The starting design is an antibody Fv whose heavy chain (HC) and light chain (LC) sit across helices and a connecting loop of an integration host factor-like helix-two turn-helix domain-containing protein from the Terrabacteria group. All structures and outcomes here are computed predictions, not laboratory measurements.

Target: MTLPQLTDEQRKAALEKAAAARHERAELREKIKRGETTLEDVLNSDDPIASRMKVSALIESLPGYGKAKASKIMDELGISSTRRVKGLGARQREQLIEVLSK

Starting design: VH: EVQLVESGGGLVQPGRSLRLSCTASGFTLSSYWMSWVRQAPGKGLEWVAEIQRLLRIEHTEYAESVKGRFTISRDDSKSIVYLQMNSLRTEDTALYYCTRRARLRLGGGGGSSGAMDVWGKGTTVTVSS VL: DIQMTQSPSSVSASVGDRVTITCRASQSVVDDLNWYQQKPGKAPKLLIYAADNLHSGVPSRFSGSGSGTDFTLTISSLQPEDFASYFCQQYHGLTSTFGGGTKVEME

Folding the sequences together gives this model.
């Protein structure tokens, strides 16, 4: 009995799914920049595109927030540079919403 | 030299109030999150409250056991942190530490600055009839 | 609240021993966990922050590991000054909580 191999169809489907996820993530960033979705909605979303986004990338998507400002906020709130939205604790989530919502 | 000195502890009856002070020296108080942690006799540590100002927003948070009864505040011009304790109960009896939340380098894989790198010696609060 | 279960509650050990202390969180705290040392009559002292980062001035015989729910503090070769109580602390939830502590005492 040989080990099963991925079919060409399975491999192609996996590649197409990865490309779609990258596109959806880019589209989400643009919606945030345009104000078409709120920070709170993104932070509380169950959608894998939103929840797996790096917190730094989320902050940097907001108007007026560059890398330096995002890094300062994350350091003050104790959020590591690699942390993703789904890994935020309740305190960190609350503090981010308070700070970034003005 | 970085130092925190607590004062205002004492013996009080249940239902009464007490105000603790924490005088900070050797650092700029307004740059740090500050906390209170308590330790009942022979027991472990219990986080009580924290305060910080970030981007002009004051953040405070309380342990559930003291929420609504205790208020943390700060006077940055005097370098003092306060803990107003109202409606005191016997289970509030403890040694109360003032703590500074660290501003530690988190790096690429680092965690958070919720660690407390400076502690005072504490001030004792005894709530008893 | 996130509960921290620390074990053992005490351990008897000799100078030179390897000592391992564990903390388990009731839910994932990712790496939002710190370790403290407390000697009798003294305030706690920070040892390890963010699961595995050694605080300045702490001897290299101390190390932290783990993520998520299971964390370990290790003293690779116990020294006389290491007889103390040790506490873990999480700050991932809305409130911060400490483990119940582990007393390391001379055998």
């Amino acid at each position: 009995m040989t080990l099963p191999q991925l079919t060409d169809e399975q491999r192609k489907a996996a590649l197409e799914k990865a490309a779609a996820a990258r596109h959806e993530r880019a589209e989400l960033r643009e919606k945030i920049k345009r104000g078409e979705t709120t920070l709170e909605d993104v932070l509380n979303s169950d959608d894998p595109i939103a929840s797996r986004m790096k917190v730094s990338a989320l902050i940097e998507s907001l108007p007026g927030y560059g890398k330096a400002k995002a890094s300062k906020i994350m350091d003050e709130l104790g959020i590591s540079s690699t942390r993703r939205v789904k890994g935020l604790g309740a305190r960190q989530r609350e503090q981010l919403i308070e700070v970034l919502s003005k | 030299e970085v130092q925190l000195v607590e004062s205002g502890g004492g013996l009080v009856q249940p239902g009464r109030s007490l105000r603790l002070s924490c005088t900070a020296s050797g650092f700029t108080l307004s740059s740090y999150w500050m906390s209170w942690v308590r330790q009942a006799p022979g027991k472990g540590l219990e986080w009580v409250a924290e305060i910080q100002r970030l981007l002009r927003i004051e953040h405070t948070e309380y342990a559930e056991s003291v929420k609504g009864r205790f208020t943390i505040s700060r006077d940055d011009s005097k370098s003092i942190v306060y803990l107003q304790m109202n409606s005191l109960r016997t289970e509030d009896t403890a040694l109360y530490y003032c703590t500074r939340r660290a501003r530690l380098r988190l790096g690429g894989g680092g965690g958070s600055s919720g660690a407390m790198d400076v502690w005072g010696k504490g001030t004792t609060v005894t709530v008893s009839s | 609240d996130i509960q921290m279960t620390q074990s053992p509650s005490s351990v008897s050990a000799s100078v030179g021993d390897r000592v391992t202390i564990t903390c388990r969180a009731s839910q994932s705290v990712v790496d939002d966990l710190n370790w403290y040392q407390q000697k009798p009559g003294k305030a706690p002292k920070l040892l390890i922050y963010a699961a595995d980062n050694l605080h300045s001035g702490v001897p290299s015989r101390f190390s932290g590991s783990g993520s998520g729910t299971d964390f370990t503090l290790t003293i690779s070769s116990l020294q006389p000054e290491d007889f103390a109580s040790y506490f873990c602390q999480q700050y991932h939830g809305l409130t911060s909580t400490f483990g119940g502590g582990t007393k390391v005492e001379m055998e």

Numbering is sequential along each chain, and residues without HC or LC are the target's. HC W33, HC L54 and HC L55 cover a helical patch including I73, L77 and V99. Salt bridges join HC E50 to R91, HC R103 to E76, and LC D31 and LC D32 to R83.

What happens with HC L55E+G108N+G110L and LC S96Y? HC L55 rests on I73 and V99, HC G108's backbone hydrogen-bonds to S81, HC G110 grazes S80, and LC S96 has no lasting contact. Predicted binding is greatly reduced, and no reliable pose emerges. Putting a charge against hydrophobic residues may contribute.

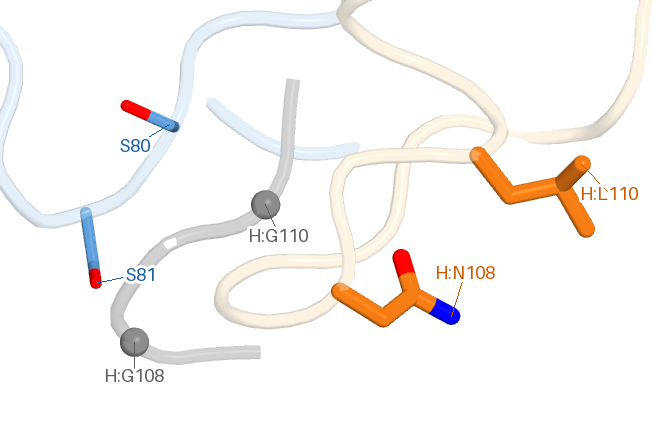
HC G110L+G108N overlaid on the earlier pose near S80 and S81, with old side chains gray, new ones orange and target residues blue. In every panel, a dashed line is a polar contact in that particular model; the discussion ignores those that don't recur across predictions.

How does HC S31K+L54V with LC V29I+L94Y fare? HC L54 contacts E76, L77 and V99, LC L94 contacts A90 and R91, and the others lack steady partners. The modelled interaction gets weaker. The pose is too uncertain to show which swap is responsible.

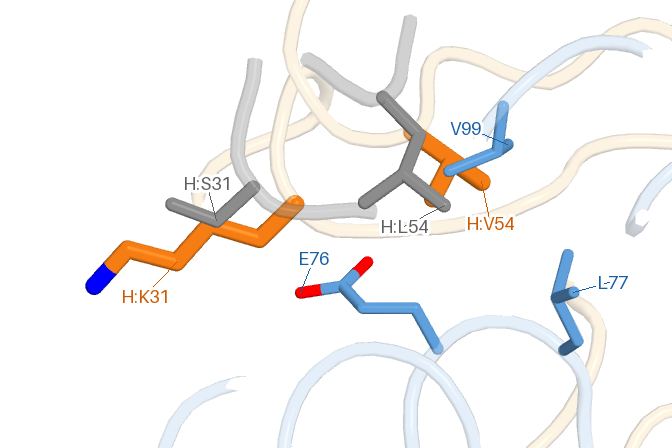
HC L54V+S31K, shown with E76, L77 and V99.

What does LC L94I do alone? The leucine lies against A90, its backbone hydrogen-bonded to R91. Predicted binding is essentially unchanged. Isoleucine keeps both contacts, as might be expected of a similar side chain, and HC Q52 gains a hydrogen bond to Q95.

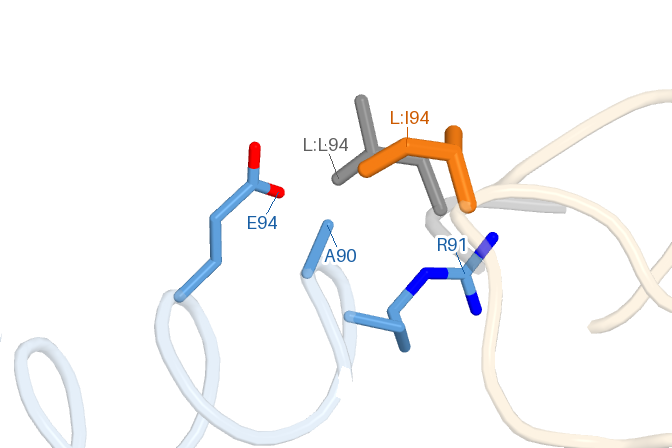
LC L94I beside A90, R91 and E94.

What about HC L106G+G109P+S112G with LC L94Y? The HC residues skim D75 and the G78 to S81 stretch, while LC L94 meets A90 and R91. Predicted binding stays about level. The tyrosine rests on A90 and R91, suggesting room for a ring. HC positions 106 and 109 lose their faint contacts.

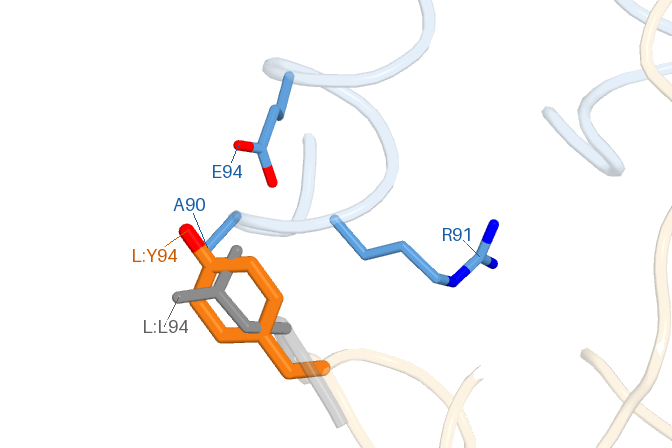
LC L94Y beside A90, R91 and E94.

What follows from HC W33R+G108R+S113G with LC L94I? HC W33 lies on L77 and Q95 and hydrogen-bonds to E76's backbone; the others touch S81, G78, A90 and R91. The result is a large predicted loss, without a dependable pose. LC L94I was neutral alone, so suspicion falls on the HC swaps, perhaps the removal of tryptophan's broad ring.

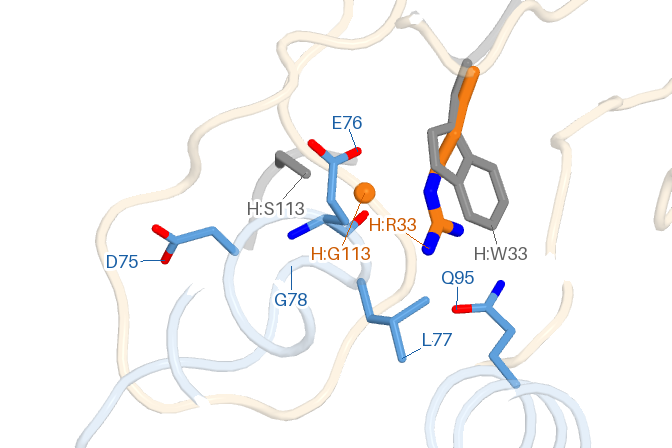
HC W33R+S113G overlaid on the earlier pose near E76, L77, G78 and Q95.

How about HC L54V+R103P with LC Y91L+H92Y? HC L54 covers the helical patch, HC R103 pairs with E76, LC Y91 brushes G78 and R91, and LC H92 meets G89 and A90. This design is predicted to bind far more weakly. Its placement is unclear, but proline cannot keep the salt bridge and may distort the loop.

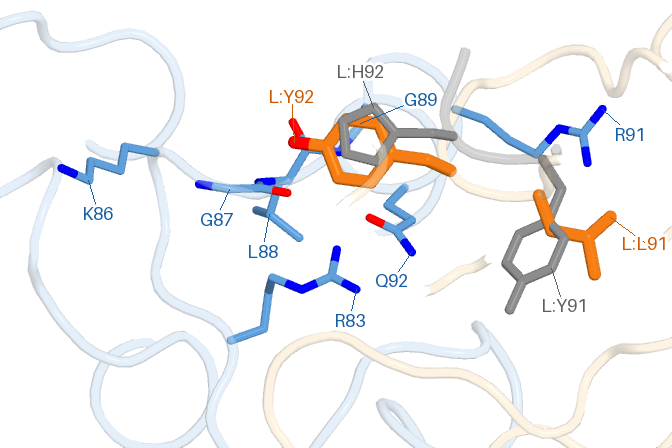
LC H92Y+Y91L overlaid on the earlier pose near G89, R91 and Q92.

What comes of HC W33H+G111V+S113H with LC H92N? HC W33 engages E76, L77 and Q95, HC G111 and HC S113 skim the loop around G78, and LC H92 meets G89 and A90. Predicted binding drops sharply, leaving no trustworthy pose. A smaller ring at HC position 33 may cover too little, though that swap is not isolated.

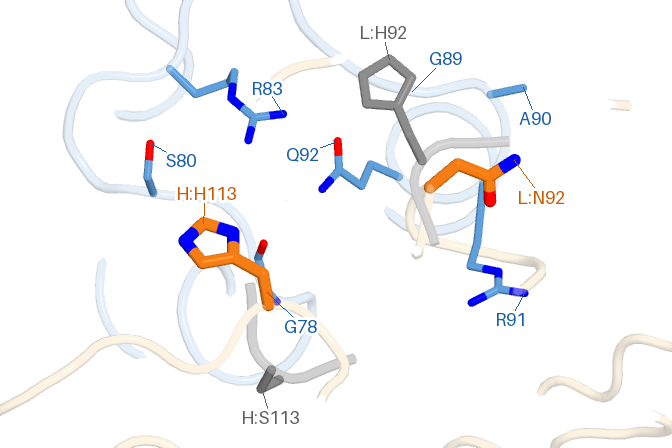
LC H92N and HC S113H overlaid on the earlier pose near G78, G89 and A90.

Where does HC E50D+H59S+S113E with LC D32Q lead? HC E50 pairs with R91 and LC D32 with R83, while HC H59 contacts Q95 and E98 and HC S113 grazes G78. The modelled interaction gets much weaker, with no settled pose. Shortening one acid and neutralizing another could undermine pairing with the target's arginines.

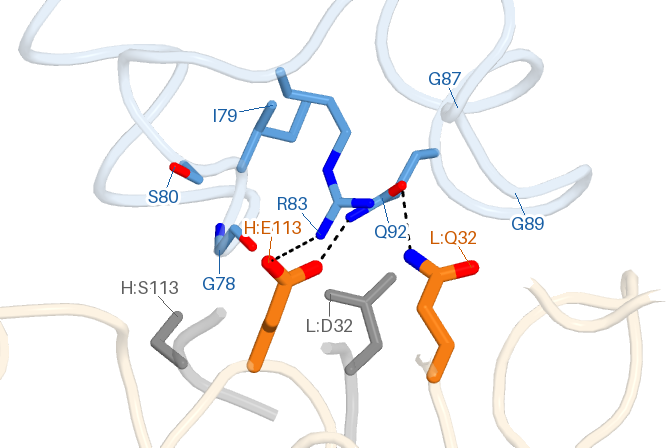
LC D32Q and HC S113E, shown with G78, R83 and Q92.

What if the swaps are HC G110S+G111N and LC G93D+S96E? The HC glycines brush G78 to S80, LC G93 brushes A90 and R91, and LC S96 has no steady partner. The predicted loss is large and the pose unresolved. Such light contacts do not explain it; the loops may need glycine's backbone freedom.

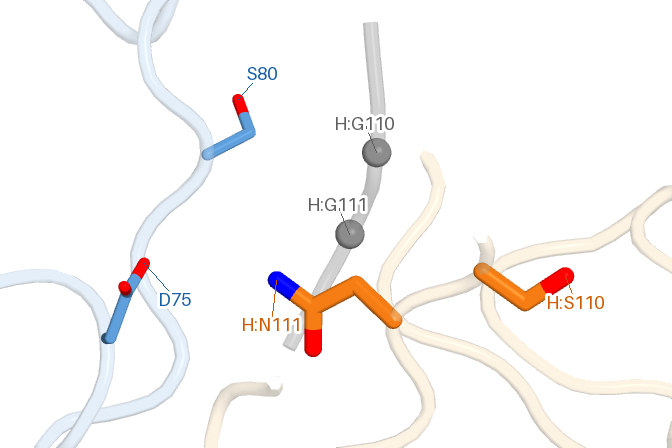
HC G111N+G110S overlaid on the earlier pose near D75 and S80.

How does HC L54V+R101Y with LC V30I+T95S compare with the start, still the running best? HC L54 covers the helical patch, HC R101 sits near the like-charged R91, LC V30 meets R83 and G87, and LC T95 grazes R91. Predicted binding is improved, making this the running best.

The valine and isoleucine keep their predecessors' partners, the tyrosine brushes R91, and the serine has no stable contact. HC Q52 gains a hydrogen bond to Q95, while LC L94 loses its bond to R91. Less charge repulsion might help in this setting, but no swap can be credited alone.

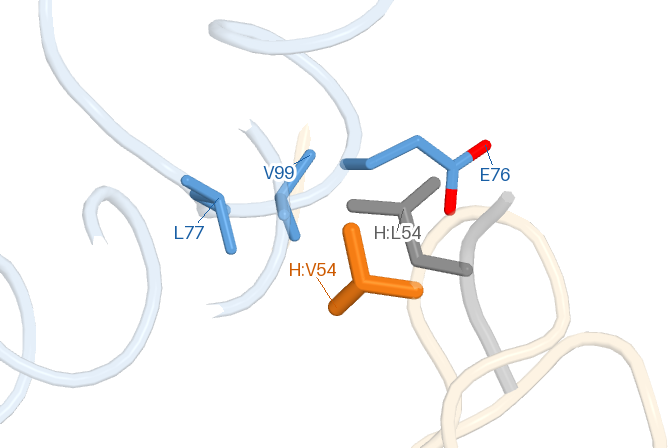
HC L54V beside E76, L77 and V99.

On that new background, what do HC I57P+Y101R+L106K and LC L94F do? HC I57 lies on E98 and V99, LC L94 on A90 and E94, and the others touch the target only lightly. Predicted binding is strongly reduced. No clear pose shows why, though proline may disturb the loop facing V99.

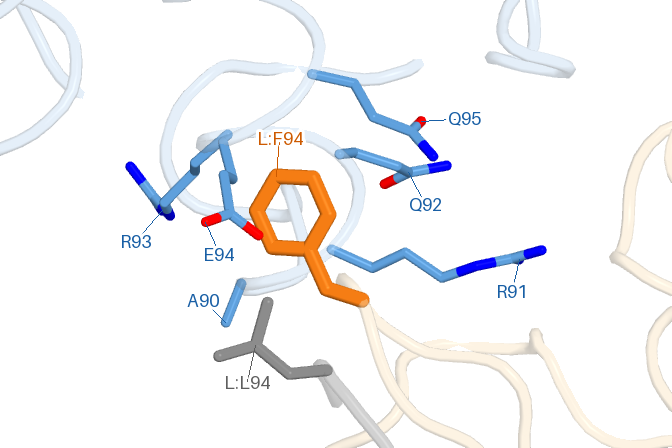
LC L94F overlaid on the earlier pose near A90, R91 and E94.

And HC E50H+V54W+L106Q with LC H92Q? HC E50 pairs with R91, HC V54 sits on the helical patch, HC L106 skims the target's loop, and LC H92 meets G89 and A90. A large predicted loss follows, with uncertain placement. Tryptophan may be too bulky where leucine and valine both fit.

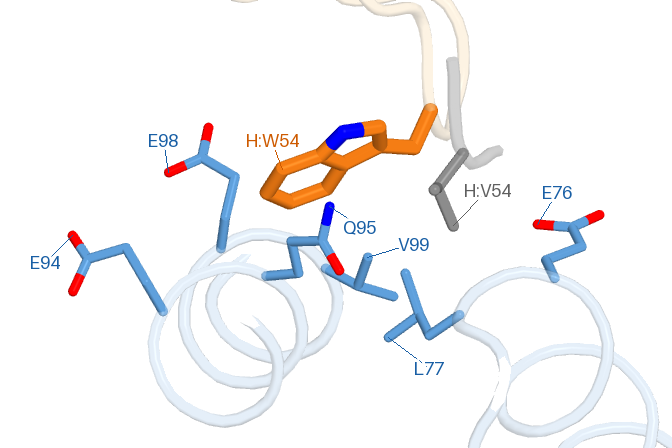
HC V54W, shown with E76, L77, Q95 and V99.

What does HC G107P do by itself? The glycine's backbone hydrogen-bonds to S81. This design is predicted to bind more tightly and becomes the running best. Proline makes no lasting contact, but HC G109 now hydrogen-bonds to S81 and HC G111 to I79 through their backbones. The benefit is probably indirect, through a change in loop shape.

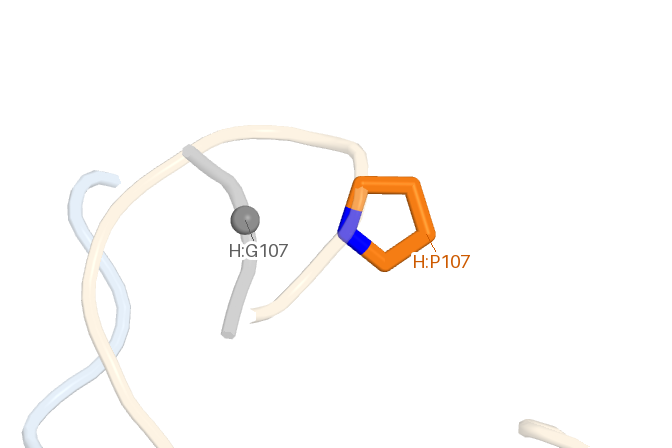
HC G107P, with the old binder overlaid on the new pose and no target residue near enough to draw.

What happens with HC Y101R+P107G+G114L and LC I30V? HC Y101 and HC G114 graze R91, HC P107 has no steady partner, and LC I30 rests on R83 and G87. There is a predicted gain, and these swaps are carried forward.

HC L114 settles against G78, LC V30 keeps the same partners, and the restored arginine and glycine make no stable contact. HC L55 gains contact with E76, while HC E50 loses its salt bridge. The other swaps restore starting residues, so leucine covering the backbone at G78 is a plausible cause, though untested alone.

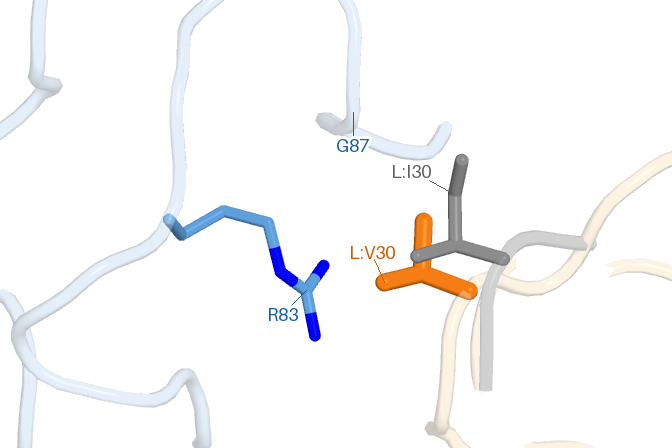
LC I30V beside R83 and G87.

How does HC W33D+L55D+R103Y with LC G93W fare? HC W33 now lies on R91 and Q95, HC L55 meets K72 and E76, HC R103 pairs with E76, and LC G93 brushes R91. The modelled interaction becomes far weaker, with no convincing pose. Trading hydrophobic surface for acids while removing a positive charge probably suits the E76 region poorly.

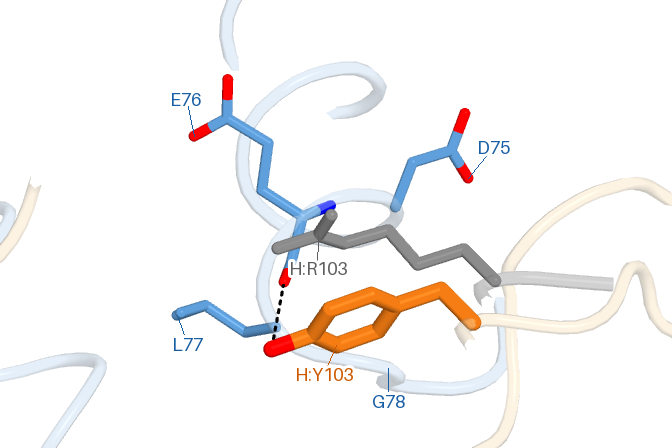
HC R103Y, shown with D75, E76, L77 and G78.

What does LC Y91W change? The tyrosine's backbone hydrogen-bonds to R91. Predicted binding is about the same, so the running best stands. Tryptophan lies against G78 and Q92, and HC E50 regains its salt bridge, but HC V54 and HC L55 lose some packing. These shifts may cancel.

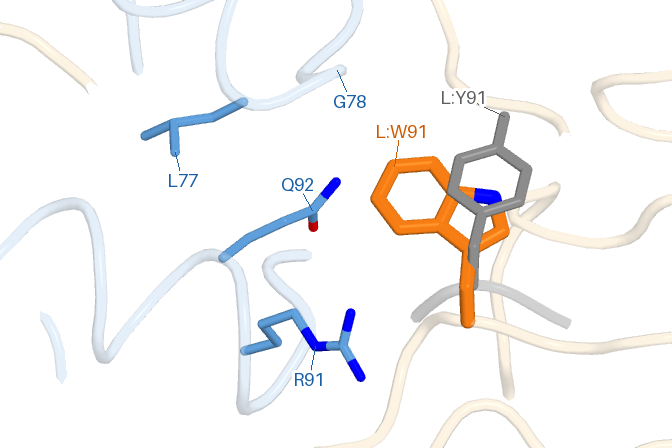
LC Y91W, shown with L77, G78, R91 and Q92.

Which design comes out best overall? It is the one differing from the start by HC L54V+G114L and LC T95S. It is predicted to bind far more tightly than the start, with a confidently modelled interface.

Final design: VH: EVQLVESGGGLVQPGRSLRLSCTASGFTLSSYWMSWVRQAPGKGLEWVAEIQRVLRIEHTEYAESVKGRFTISRDDSKSIVYLQMNSLRTEDTALYYCTRRARLRLGGGGGSSLAMDVWGKGTTVTVSS VL: DIQMTQSPSSVSASVGDRVTITCRASQSVVDDLNWYQQKPGKAPKLLIYAADNLHSGVPSRFSGSGSGTDFTLTISSLQPEDFASYFCQQYHGLSSTFGGGTKVEME

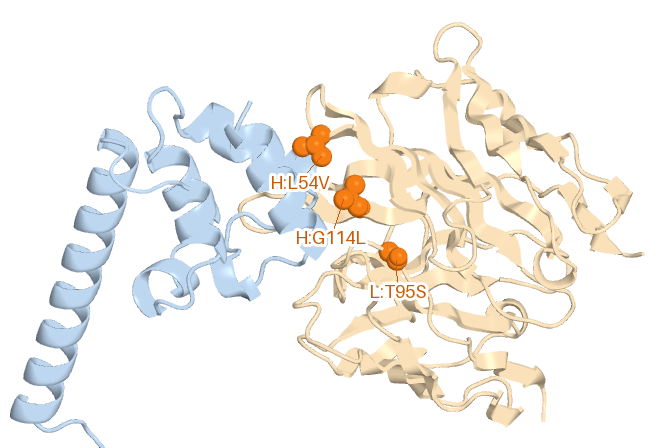
The whole final complex, with the target pale blue, the binder pale orange and side chains that differ from the start as orange spheres.

What does this target want from a binder? On the helices, the predictions favor a broad aromatic at HC W33 and moderately sized hydrophobic residues at HC V54, HC L55 and HC I57, with HC Q52 and HC H59 hydrogen-bonding to Q95 and E98. They favor opposite charges, with HC R103 facing E76 and LC D31 and LC D32 facing R83. Along the target's loop, they favor a glycine-rich HC loop bonding through its backbone to I79 and S81, HC L114 against G78, and LC H92 against G89.

LC position 94 appears to accept leucine, isoleucine or tyrosine, and LC position 91 tyrosine or tryptophan. The predictions argue against replacing HC W33 or HC R103, placing acids at HC position 55, crowding HC position 54, or substituting HC G110, HC G111 or LC G93, although each of these cautions rests on swaps made in combination.